The starting design is a nanobody that sets all three of its CDR loops, along with part of its framework, against one patch of a bacterial L-dopachrome isomerase. The poses and every effect on binding described here come from computation, and only experiments could confirm them. Numbering is sequential along each chain.

Target, L-dopachrome isomerase: MPMLNLKCTKEIPAELLPELSGLIAGGIGKPEQYVMVVAEKATIMMAGIEGDAAFAEVKSLGGLNAAVNRSISENLCELLHMKLDIPPERIYINFESLERDHWGWNGSTFS

Starting nanobody: QVQLVESGGGLVQAGGSLRLSCAASGSIDGILYMGWYRQAPGKQRELVAAILKDGSIEYADSVKGRFTLSRDNAKNTVYLQMNSLKPEDTAVYYCNVDSRGDYWGQGTQVTVSS

Folding the sequences together gives this model.
Amino acid sequence: MPMLNLKCTKEIPAELLPELSGLIAGGIGKPEQYVMVVAEKATIMMAGIEGDAAFAEVKSLGGLNAAVNRSISENLCELLHMKLDIPPERIYINFESLERDHWGWNGSTFS
Amino acid sequence: QVQLVESGGGLVQAGGSLRLSCAASGSIDGILYMGWYRQAPGKQRELVAAILKDGSIEYADSVKGRFTLSRDNAKNTVYLQMNSLKPEDTAVYYCNVDSRGDYWGQGTQVTVSS
Repeated sequence: MPMLNLKCTKEIPAELLPELSGLIAGGIGKPEQYVMVVAEKATIMMAGIEGDAAFAEVKSLGGLNAAVNRSISENLCELLHMKLDIPPERIYINFESLERDHWGWNGSTFS
Repeated sequence: QVQLVESGGGLVQAGGSLRLSCAASGSIDGILYMGWYRQAPGKQRELVAAILKDGSIEYADSVKGRFTLSRDNAKNTVYLQMNSLKPEDTAVYYCNVDSRGDYWGQGTQVTVSS
């Protein structure tokens, strides 16, 4: 059950959400039906400088490892650079594997 | 304590067909999805097809129209009918059940020769 939480200095156009969802589903290797993408515009300072930047959190119940995380970082940075002109060096991505009993859904947990 | 028993892999010529079977046994409460992954040498494991809790099926783009996933509701068994096989389909195929845990079969080799 993957989730992407994306804060970005640029407005996220509606047509980018399906690309983000597919990128996360394919990158982690899970059905897209269980993927959530949250995207919002934010003011970001990095290195004491305001400017084009993004912060992403990638959370999942399994499917994350060093190789998967590197691949998602490459593809997400490429997508944001190509579509929004955000420099890859101003993109932070955190990856977190969660336990099933720490992930609520549909009035319960996944445990 | 879910056990997955896979069968049906093998060697086949390009253009041929195979049918993979996976029977799930044990405590199979709360299935979220069940289906097949594959992994070719040097590549990441990829989702091939999954049947979801609502009965909908997701396929990888590379197999749409050639592969068909089906489920025997009474037996917690899924079948992957693989038609028009290509050398690119050569991989180890793994059965997967996501429920109260993430359960995997040991894998079955599919080899498609030209």

The patch is made mostly of loops, and it is both greasy and positively charged. M1, P31, Y34, W105 and F110 of the target offer hydrophobic surface, K30 and R100 bring positive charge, and Q33 adds a polar spot. From CDR1, the binder's L32 rests against M1, Y34, W105 and F110, while its neighbour Y33 hydrogen-bonds to K30 and touches P31 and Y34. In CDR2, L52 lies on P31 and Q33, D54 and S56 each hydrogen-bond to Q33, and E58 reaches the backbone of E32 and Q33. In CDR3, D98 forms salt bridges with K30 and R100, and the backbone of S99 hydrogen-bonds to R100. Framework residues Y37 and L47 add contacts with G29 and P31. Both chains have an arginine at position 100, so each mention below says whose it is.

The edit Y33W exchanges one CDR1 aromatic for a larger one. The modelled interaction gets stronger, and this mutant becomes the best design so far. Y33 hydrogen-bonds to the target's K30 and touches P31 and Y34; W33 gives up that bond but keeps both neighbours and adds M1. Elsewhere L32 loses M1 and its backbone bond to Y34, and D98 lets go of K30. The likely gain is the broader aromatic surface, which suits this greasy part of the target.

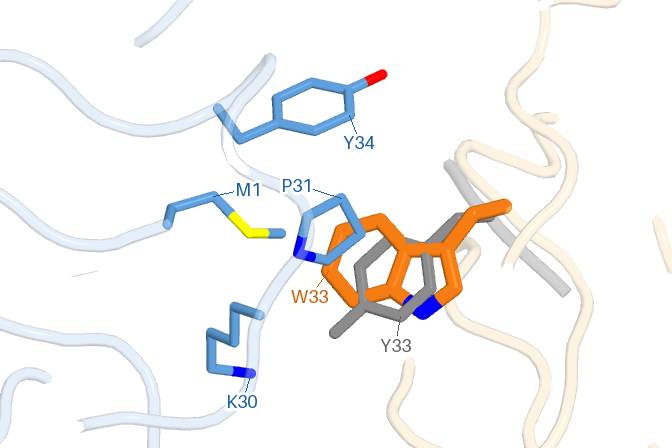
Y33W, with the old side chain in gray, the new one in orange and the target's M1, K30, P31 and Y34 in blue. The close-ups each come from a single predicted structure, whose polar contacts are dashed; only those that persist from model to model count as bonds in the text.

S99Y/G101Y puts two tyrosines into CDR3. The mutant is expected to be a weaker binder, so the Y33W design is kept. S99 offers a backbone hydrogen bond to the target's R100, and Y99 holds no lasting contact at all. Position 101 only grazes R100 before and after. L32 regains its backbone bond to Y34 and W33 now touches K30, yet neither offsets the loss. Two bulky rings may simply fit poorly here, though the pair can't say which one matters.

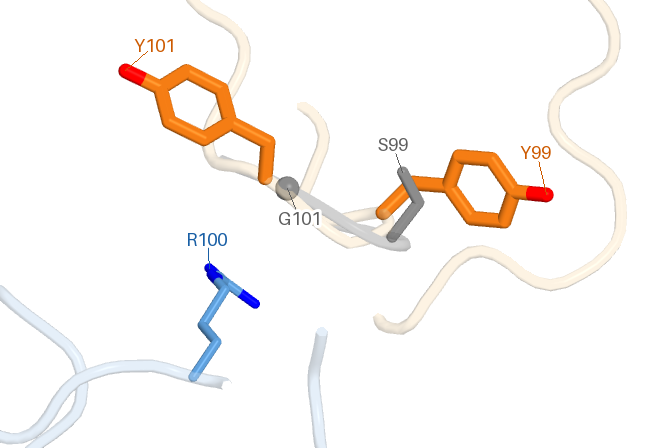
S99Y/G101Y beside the target's R100.

S99A trims the same CDR3 serine to a bare methyl group. Predicted affinity stays about the same, and the best design so far is unchanged. The backbone hydrogen bond from S99 to the target's R100 disappears, and A99 makes no stable contact in its place. Since the loss costs nothing noticeable, that bond probably contributes little by itself.

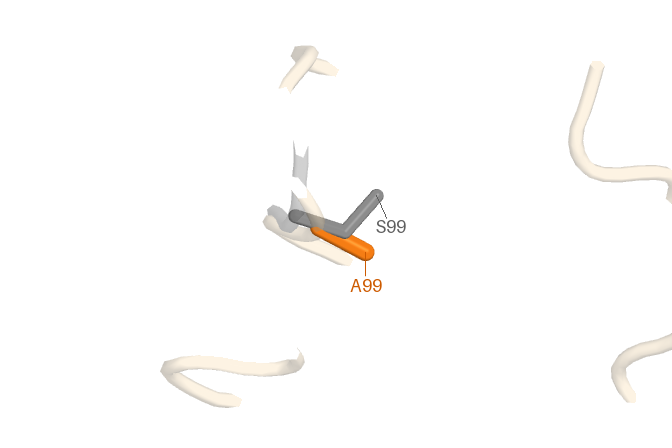
S99A, where no target residue lies close enough to be drawn.

W33V/R100L changes a CDR1 aromatic and a CDR3 arginine, both on the binder. The modelled interface deteriorates badly, and the mutant is dropped. W33 covers M1, P31 and Y34 of the target, and the binder's R100 lies against S111. For the mutant the model settles on no trustworthy placement, so there are no new contacts to compare. Valine is far smaller than tryptophan and leucine carries no charge; either change could be to blame, or both.

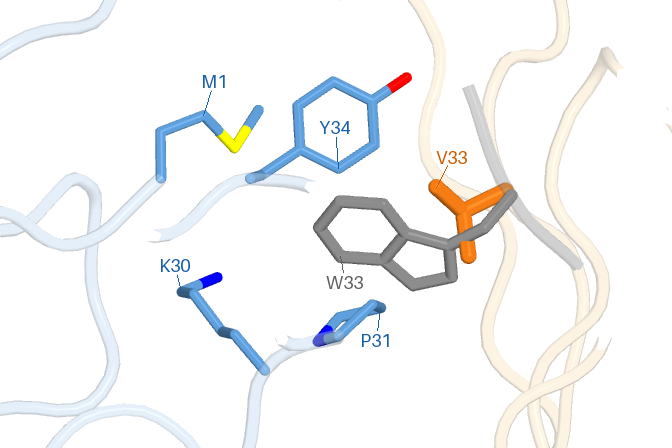
W33V laid onto the earlier design's pose, with the target's M1, K30, P31 and Y34.

G101Q/D102E edits two neighbours near the end of CDR3. Predicted affinity increases, and this mutant becomes the best design so far. Both original residues merely brush the target's R100. Q101 does no more than that, while E102 forms a salt bridge with K30. A longer acid reaching a lysine is a plausible source of the gain, but the edits arrive together and the credit stays shared.

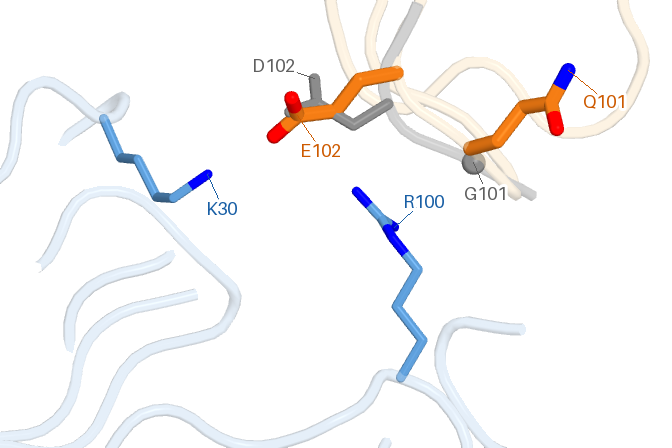
G101Q/D102E near the target's K30 and R100.

K53R swaps one positively charged CDR2 side chain for another. The modelled interaction is essentially unchanged, and the mutant is not carried forward. K53 has no lasting contact with the target, whereas R53 lies against W105, and L32 recovers its backbone hydrogen bond to Y34. The contacts don't explain why these additions bring no benefit.

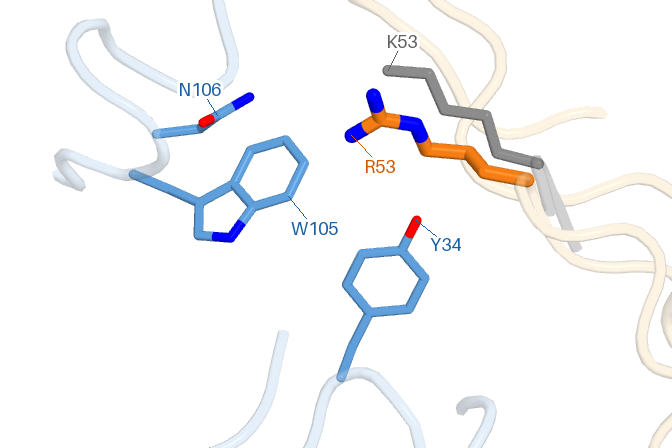
K53R with the target's Y34, W105 and N106.

D98G removes the whole side chain of a CDR3 aspartate. The mutant is expected to be a much weaker binder, and the best design so far stands. D98 holds a salt bridge with the target's R100, and glycine has nothing to replace it with. The model no longer finds a reliable pose. As this is a single edit, the damage belongs to position 98, and the lost negative charge is the likely reason.

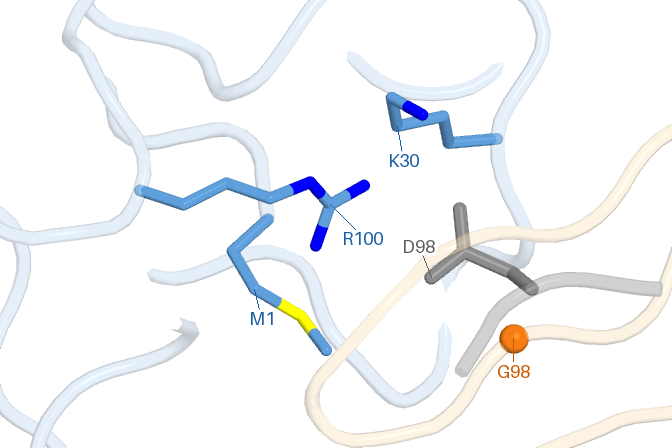
D98G with the target's M1, K30 and R100.

D98R/R100Q reverses the charge at one CDR3 position and removes it at another. Predicted affinity decreases sharply, and the mutant is set aside. The starting contacts are D98's salt bridge to the target's R100 and the binder's own R100 resting on S111. No dependable pose comes back for the mutant. An arginine at 98 would probably be repelled by the positive charge of the target's R100, though the part played by R100Q remains unknown.

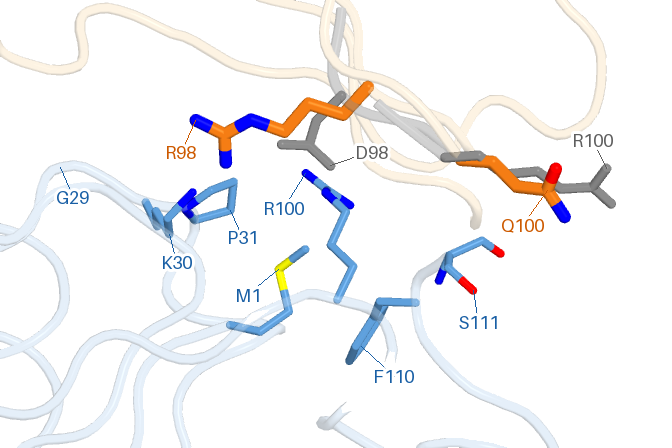
D98R/R100Q laid onto the earlier design's pose, with the target's M1, G29, K30, P31, R100, F110 and S111.

L32I/E58R pairs a subtle reshaping in CDR1 with a charge reversal in CDR2. The modelled interface deteriorates severely, so nothing is carried forward. L32 sits on Y34, W105 and F110 of the target; E58 touches P31 and E32 and hydrogen-bonds to the backbone of E32 and Q33. The mutant's pose is too uncertain to show what becomes of these contacts. Placing arginine where an acid makes several contacts looks costly, but the pair doesn't separate that from the change at 32.

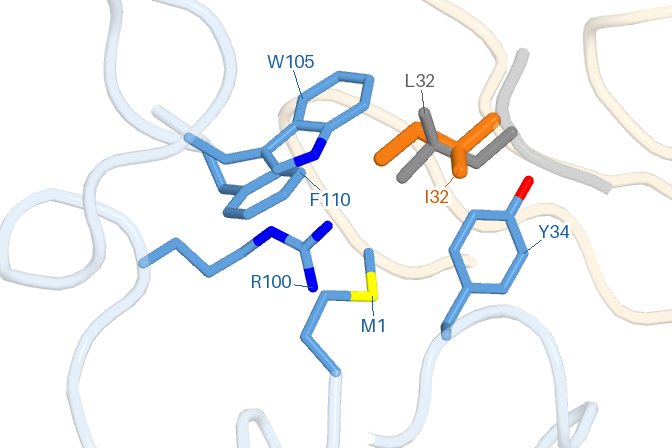
L32I with the target's M1, Y34, R100, W105 and F110.

L32A/S56A cuts back one side chain in CDR1 and one in CDR2. The modelled interaction gets much weaker, and the mutant is rejected. L32 covers Y34, W105 and F110, but A32 reaches only Y34, to which its backbone also bonds. S56 gives up its hydrogen bond to Q33, leaving A56 just grazing it, and L47 loses K30. Less greasy surface at 32 probably hurts, with an unknown share owed to S56A.

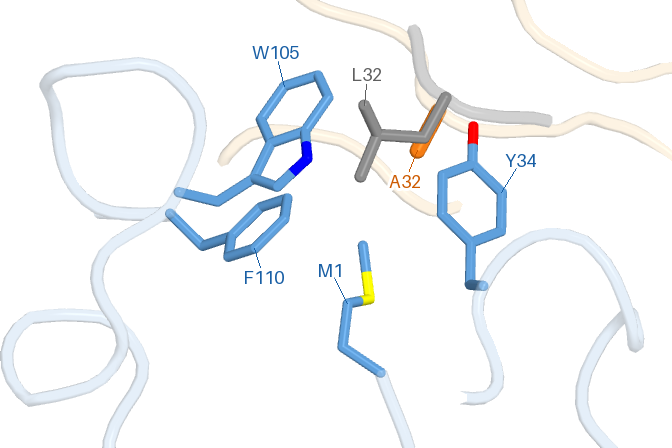
L32A with the target's M1, Y34, W105 and F110.

A50V/D98E enlarges a small CDR2 residue and lengthens the CDR3 acid. The mutant is expected to be a stronger binder, and it becomes the best design so far. A50 scarcely meets P31, while V50 sits firmly on it. E98 keeps the salt bridge to the target's R100 and also touches M1, and L52 gains Y34. In exchange, Q44 loses A67 and E102 loses its salt bridge with K30. Both edits add reach while preserving character, which may be why they suit the site; their shares can't be told apart.

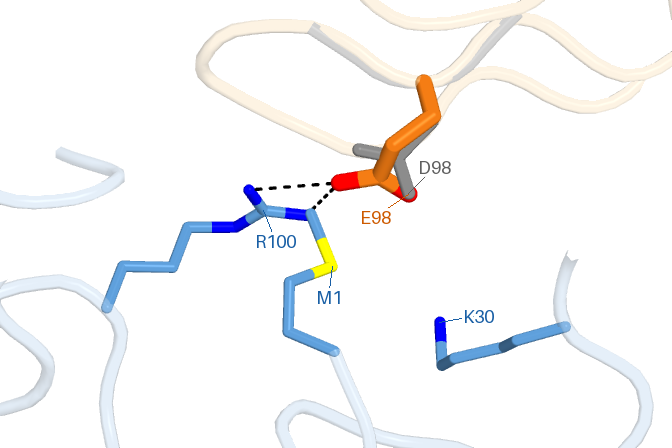
D98E with the target's M1, K30 and R100.

L52V/E58A shortens two CDR2 side chains. Predicted affinity decreases, and the previous design is retained. V52 still touches P31, Q33 and Y34, just as L52 does. A58 keeps only P31, losing E32 and the hydrogen bonds to the backbone of E32 and Q33. D54 also drops its bond to Q33, while Q44 gains one to N65. The lost polar contacts around 58 are the likelier cause, although the edits are not tested separately here.

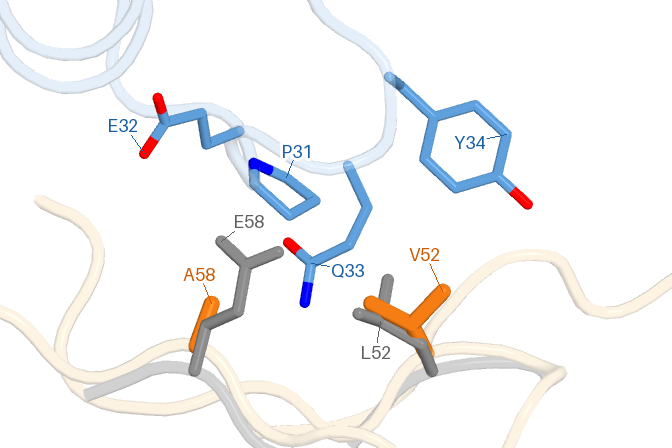
L52V/E58A with the target's P31, E32, Q33 and Y34.

L52W/D54Q brings a large aromatic and a neutral amide into CDR2. The modelled interface deteriorates greatly, and the mutant goes no further. L52 nestles against P31, Q33 and Y34, and D54 hydrogen-bonds to Q33. The model offers no pose worth trusting for the replacements. Tryptophan may be too bulky for the space leucine fills, but the loss of D54's charge is an equally open possibility.

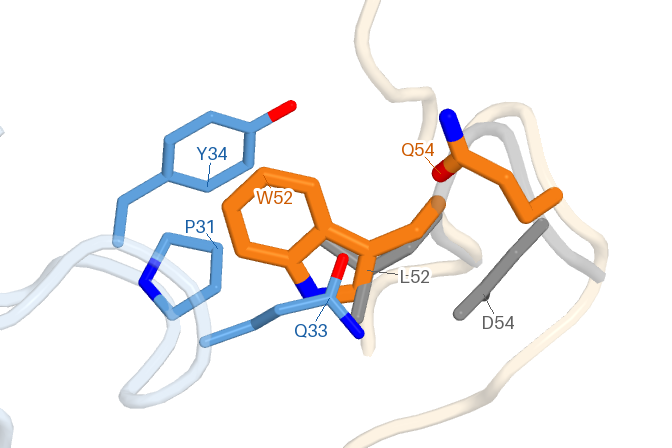
L52W/D54Q laid onto the earlier design's pose, with the target's P31, Q33 and Y34.

E102D shortens the CDR3 acid by one carbon. The modelled interaction holds level, so the best design so far stays in place. Both E102 and D102 only skim the target's R100. With the charge kept and no firm contact at stake, it makes sense that the length of the acid hardly matters in this background.

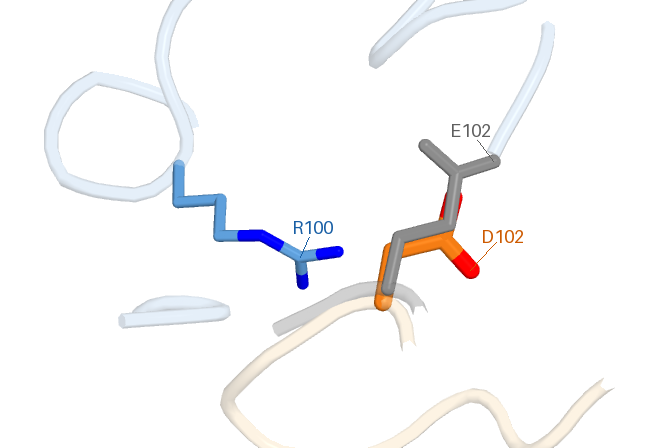
E102D beside the target's R100.

E102Y replaces the same acid with an aromatic. The mutant is expected to be a weaker binder and is not kept. On contacts alone it looks like progress: E102 skims the target's R100, whereas Y102 lies against it and hydrogen-bonds to the backbone of L61. Losing a negative charge beside a positively charged patch may outweigh those additions.

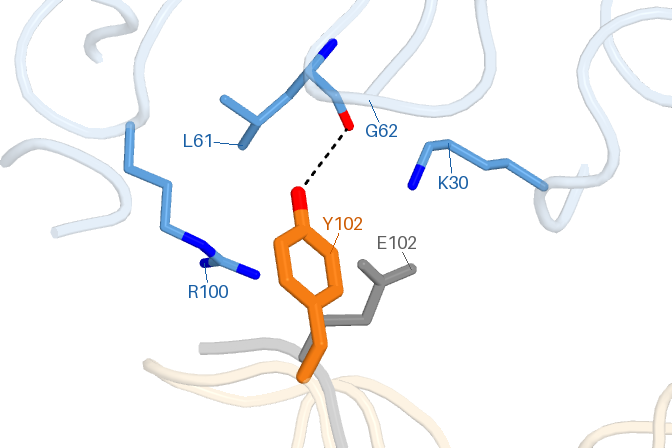
E102Y with the target's K30, L61, G62 and R100.

E58T puts a short polar residue in place of the CDR2 glutamate. The modelled interface deteriorates, and the best design so far holds. E58 touches P31 and E32 and hydrogen-bonds to the backbone of E32 and Q33; T58 keeps none of this. L52 also loses Y34, and D54 loses its bond to Q33. With only one edit, the effect traces to position 58, where threonine is probably too short to do glutamate's work.

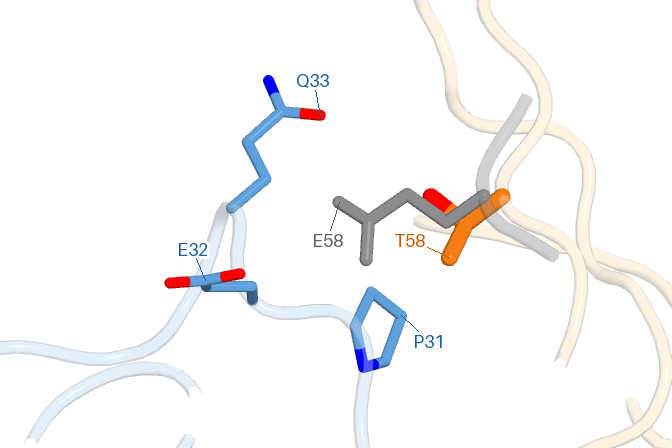
E58T with the target's P31, E32 and Q33.

L32A/S99Y trims CDR1 and enlarges a CDR3 residue. Predicted affinity decreases, and the mutant is left behind. A32 retains Y34 but loses W105 and F110. Y99 makes no lasting contact, so the backbone hydrogen bond from position 99 to the target's R100 is gone. E102 regains its salt bridge with K30, which is not enough to compensate. The smaller hydrophobic surface at 32 is a reasonable suspect, with S99Y a possible accomplice.

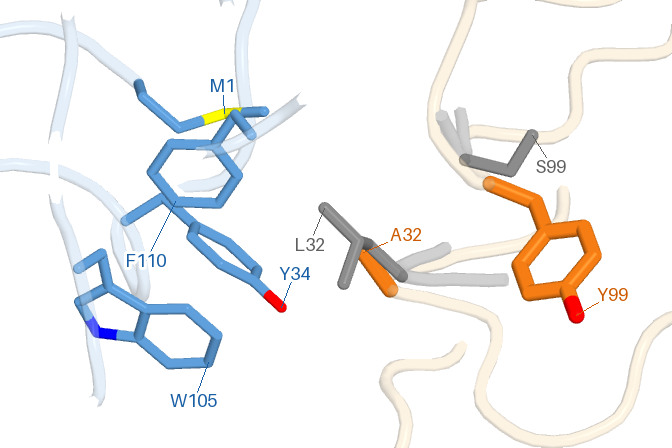
L32A/S99Y with the target's M1, Y34, W105 and F110.

E98I/R100Y replaces two charged CDR3 side chains with uncharged ones. The modelled interaction becomes far weaker, and the best design so far is again unchanged. E98 touches M1 and forms a salt bridge with the target's R100, while the binder's R100 touches S111 and hydrogen-bonds to its backbone. The mutant has no credible pose. Isoleucine can't form a salt bridge, which probably matters, but R100Y may also contribute.

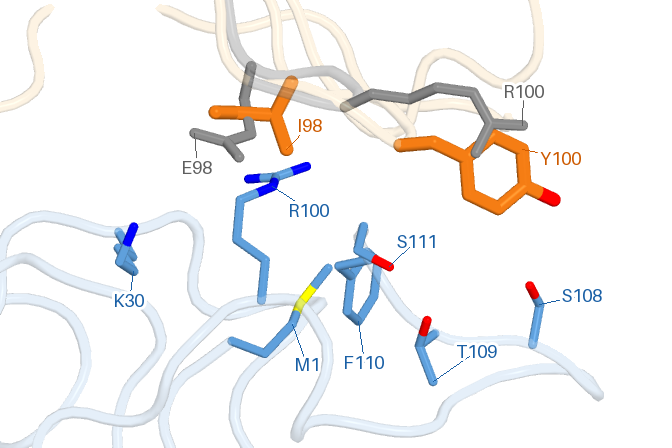
E98I/R100Y with the target's M1, K30, R100, S108, T109, F110 and S111.

The best design overall is therefore the A50V/D98E mutant, which also carries Y33W and G101Q/D102E. It is predicted to bind far more strongly than the starting nanobody, through a confidently modelled interface.

Best design: QVQLVESGGGLVQAGGSLRLSCAASGSIDGILWMGWYRQAPGKQRELVAVILKDGSIEYADSVKGRFTLSRDNAKNTVYLQMNSLKPEDTAVYYCNVESRQEYWGQGTQVTVSS

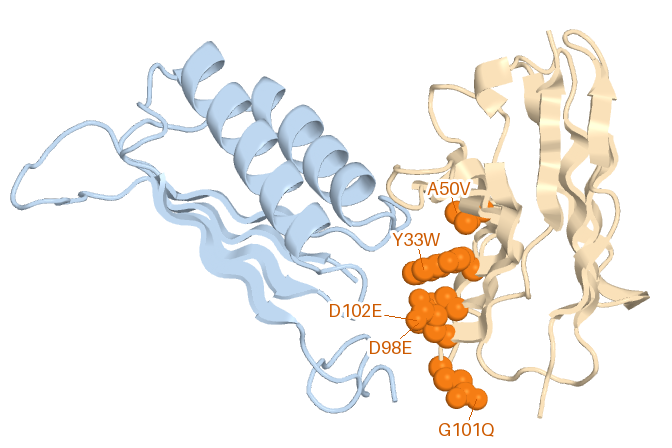
The whole complex, with the target in pale blue, the binder in pale orange and the side chains that differ from the start as orange spheres.

The predictions favor a binder that matches this site's two characters, greasy and positively charged. On the greasy side, position 33 does best with a large aromatic: tryptophan improves on tyrosine, and the one mutant with valine there fails, though it carries a second edit. Position 32 appears to want leucine, which spans Y34, W105 and F110; both mutants with alanine and the one with isoleucine do worse, always alongside another edit. Valine at 50 comes with a gain and a new contact with P31. Leucine at 52 is best left alone, since neither valine nor tryptophan helps in the pairs tried.

On the charged side, the clearest request is for an acid at 98 to meet the target's R100. Glycine alone is ruinous there, arginine and isoleucine fail in pairs, and glutamate arrives with an improvement. Position 58 also calls for glutamate, because threonine alone weakens the prediction and the pairs with alanine or arginine are no better. At 102 either acid serves, and tyrosine does not. The binder's own R100 is worth keeping, as all three mutants that replace it collapse, though none tests it alone.

Some positions ask for less. Alanine is tolerated at 99, while tyrosine there appears only in weaker mutants, and arginine at 53 changes nothing noticeable. D54 and S56, which both bond to Q33, are altered only in failing pairs, so caution favors leaving them. What the predictions warn against most is removing or reversing negative charge near the target's R100, and shrinking the hydrophobic side chains of CDR1. They also show that a new contact, such as those made by R53 or Y102, is no promise of stronger predicted binding.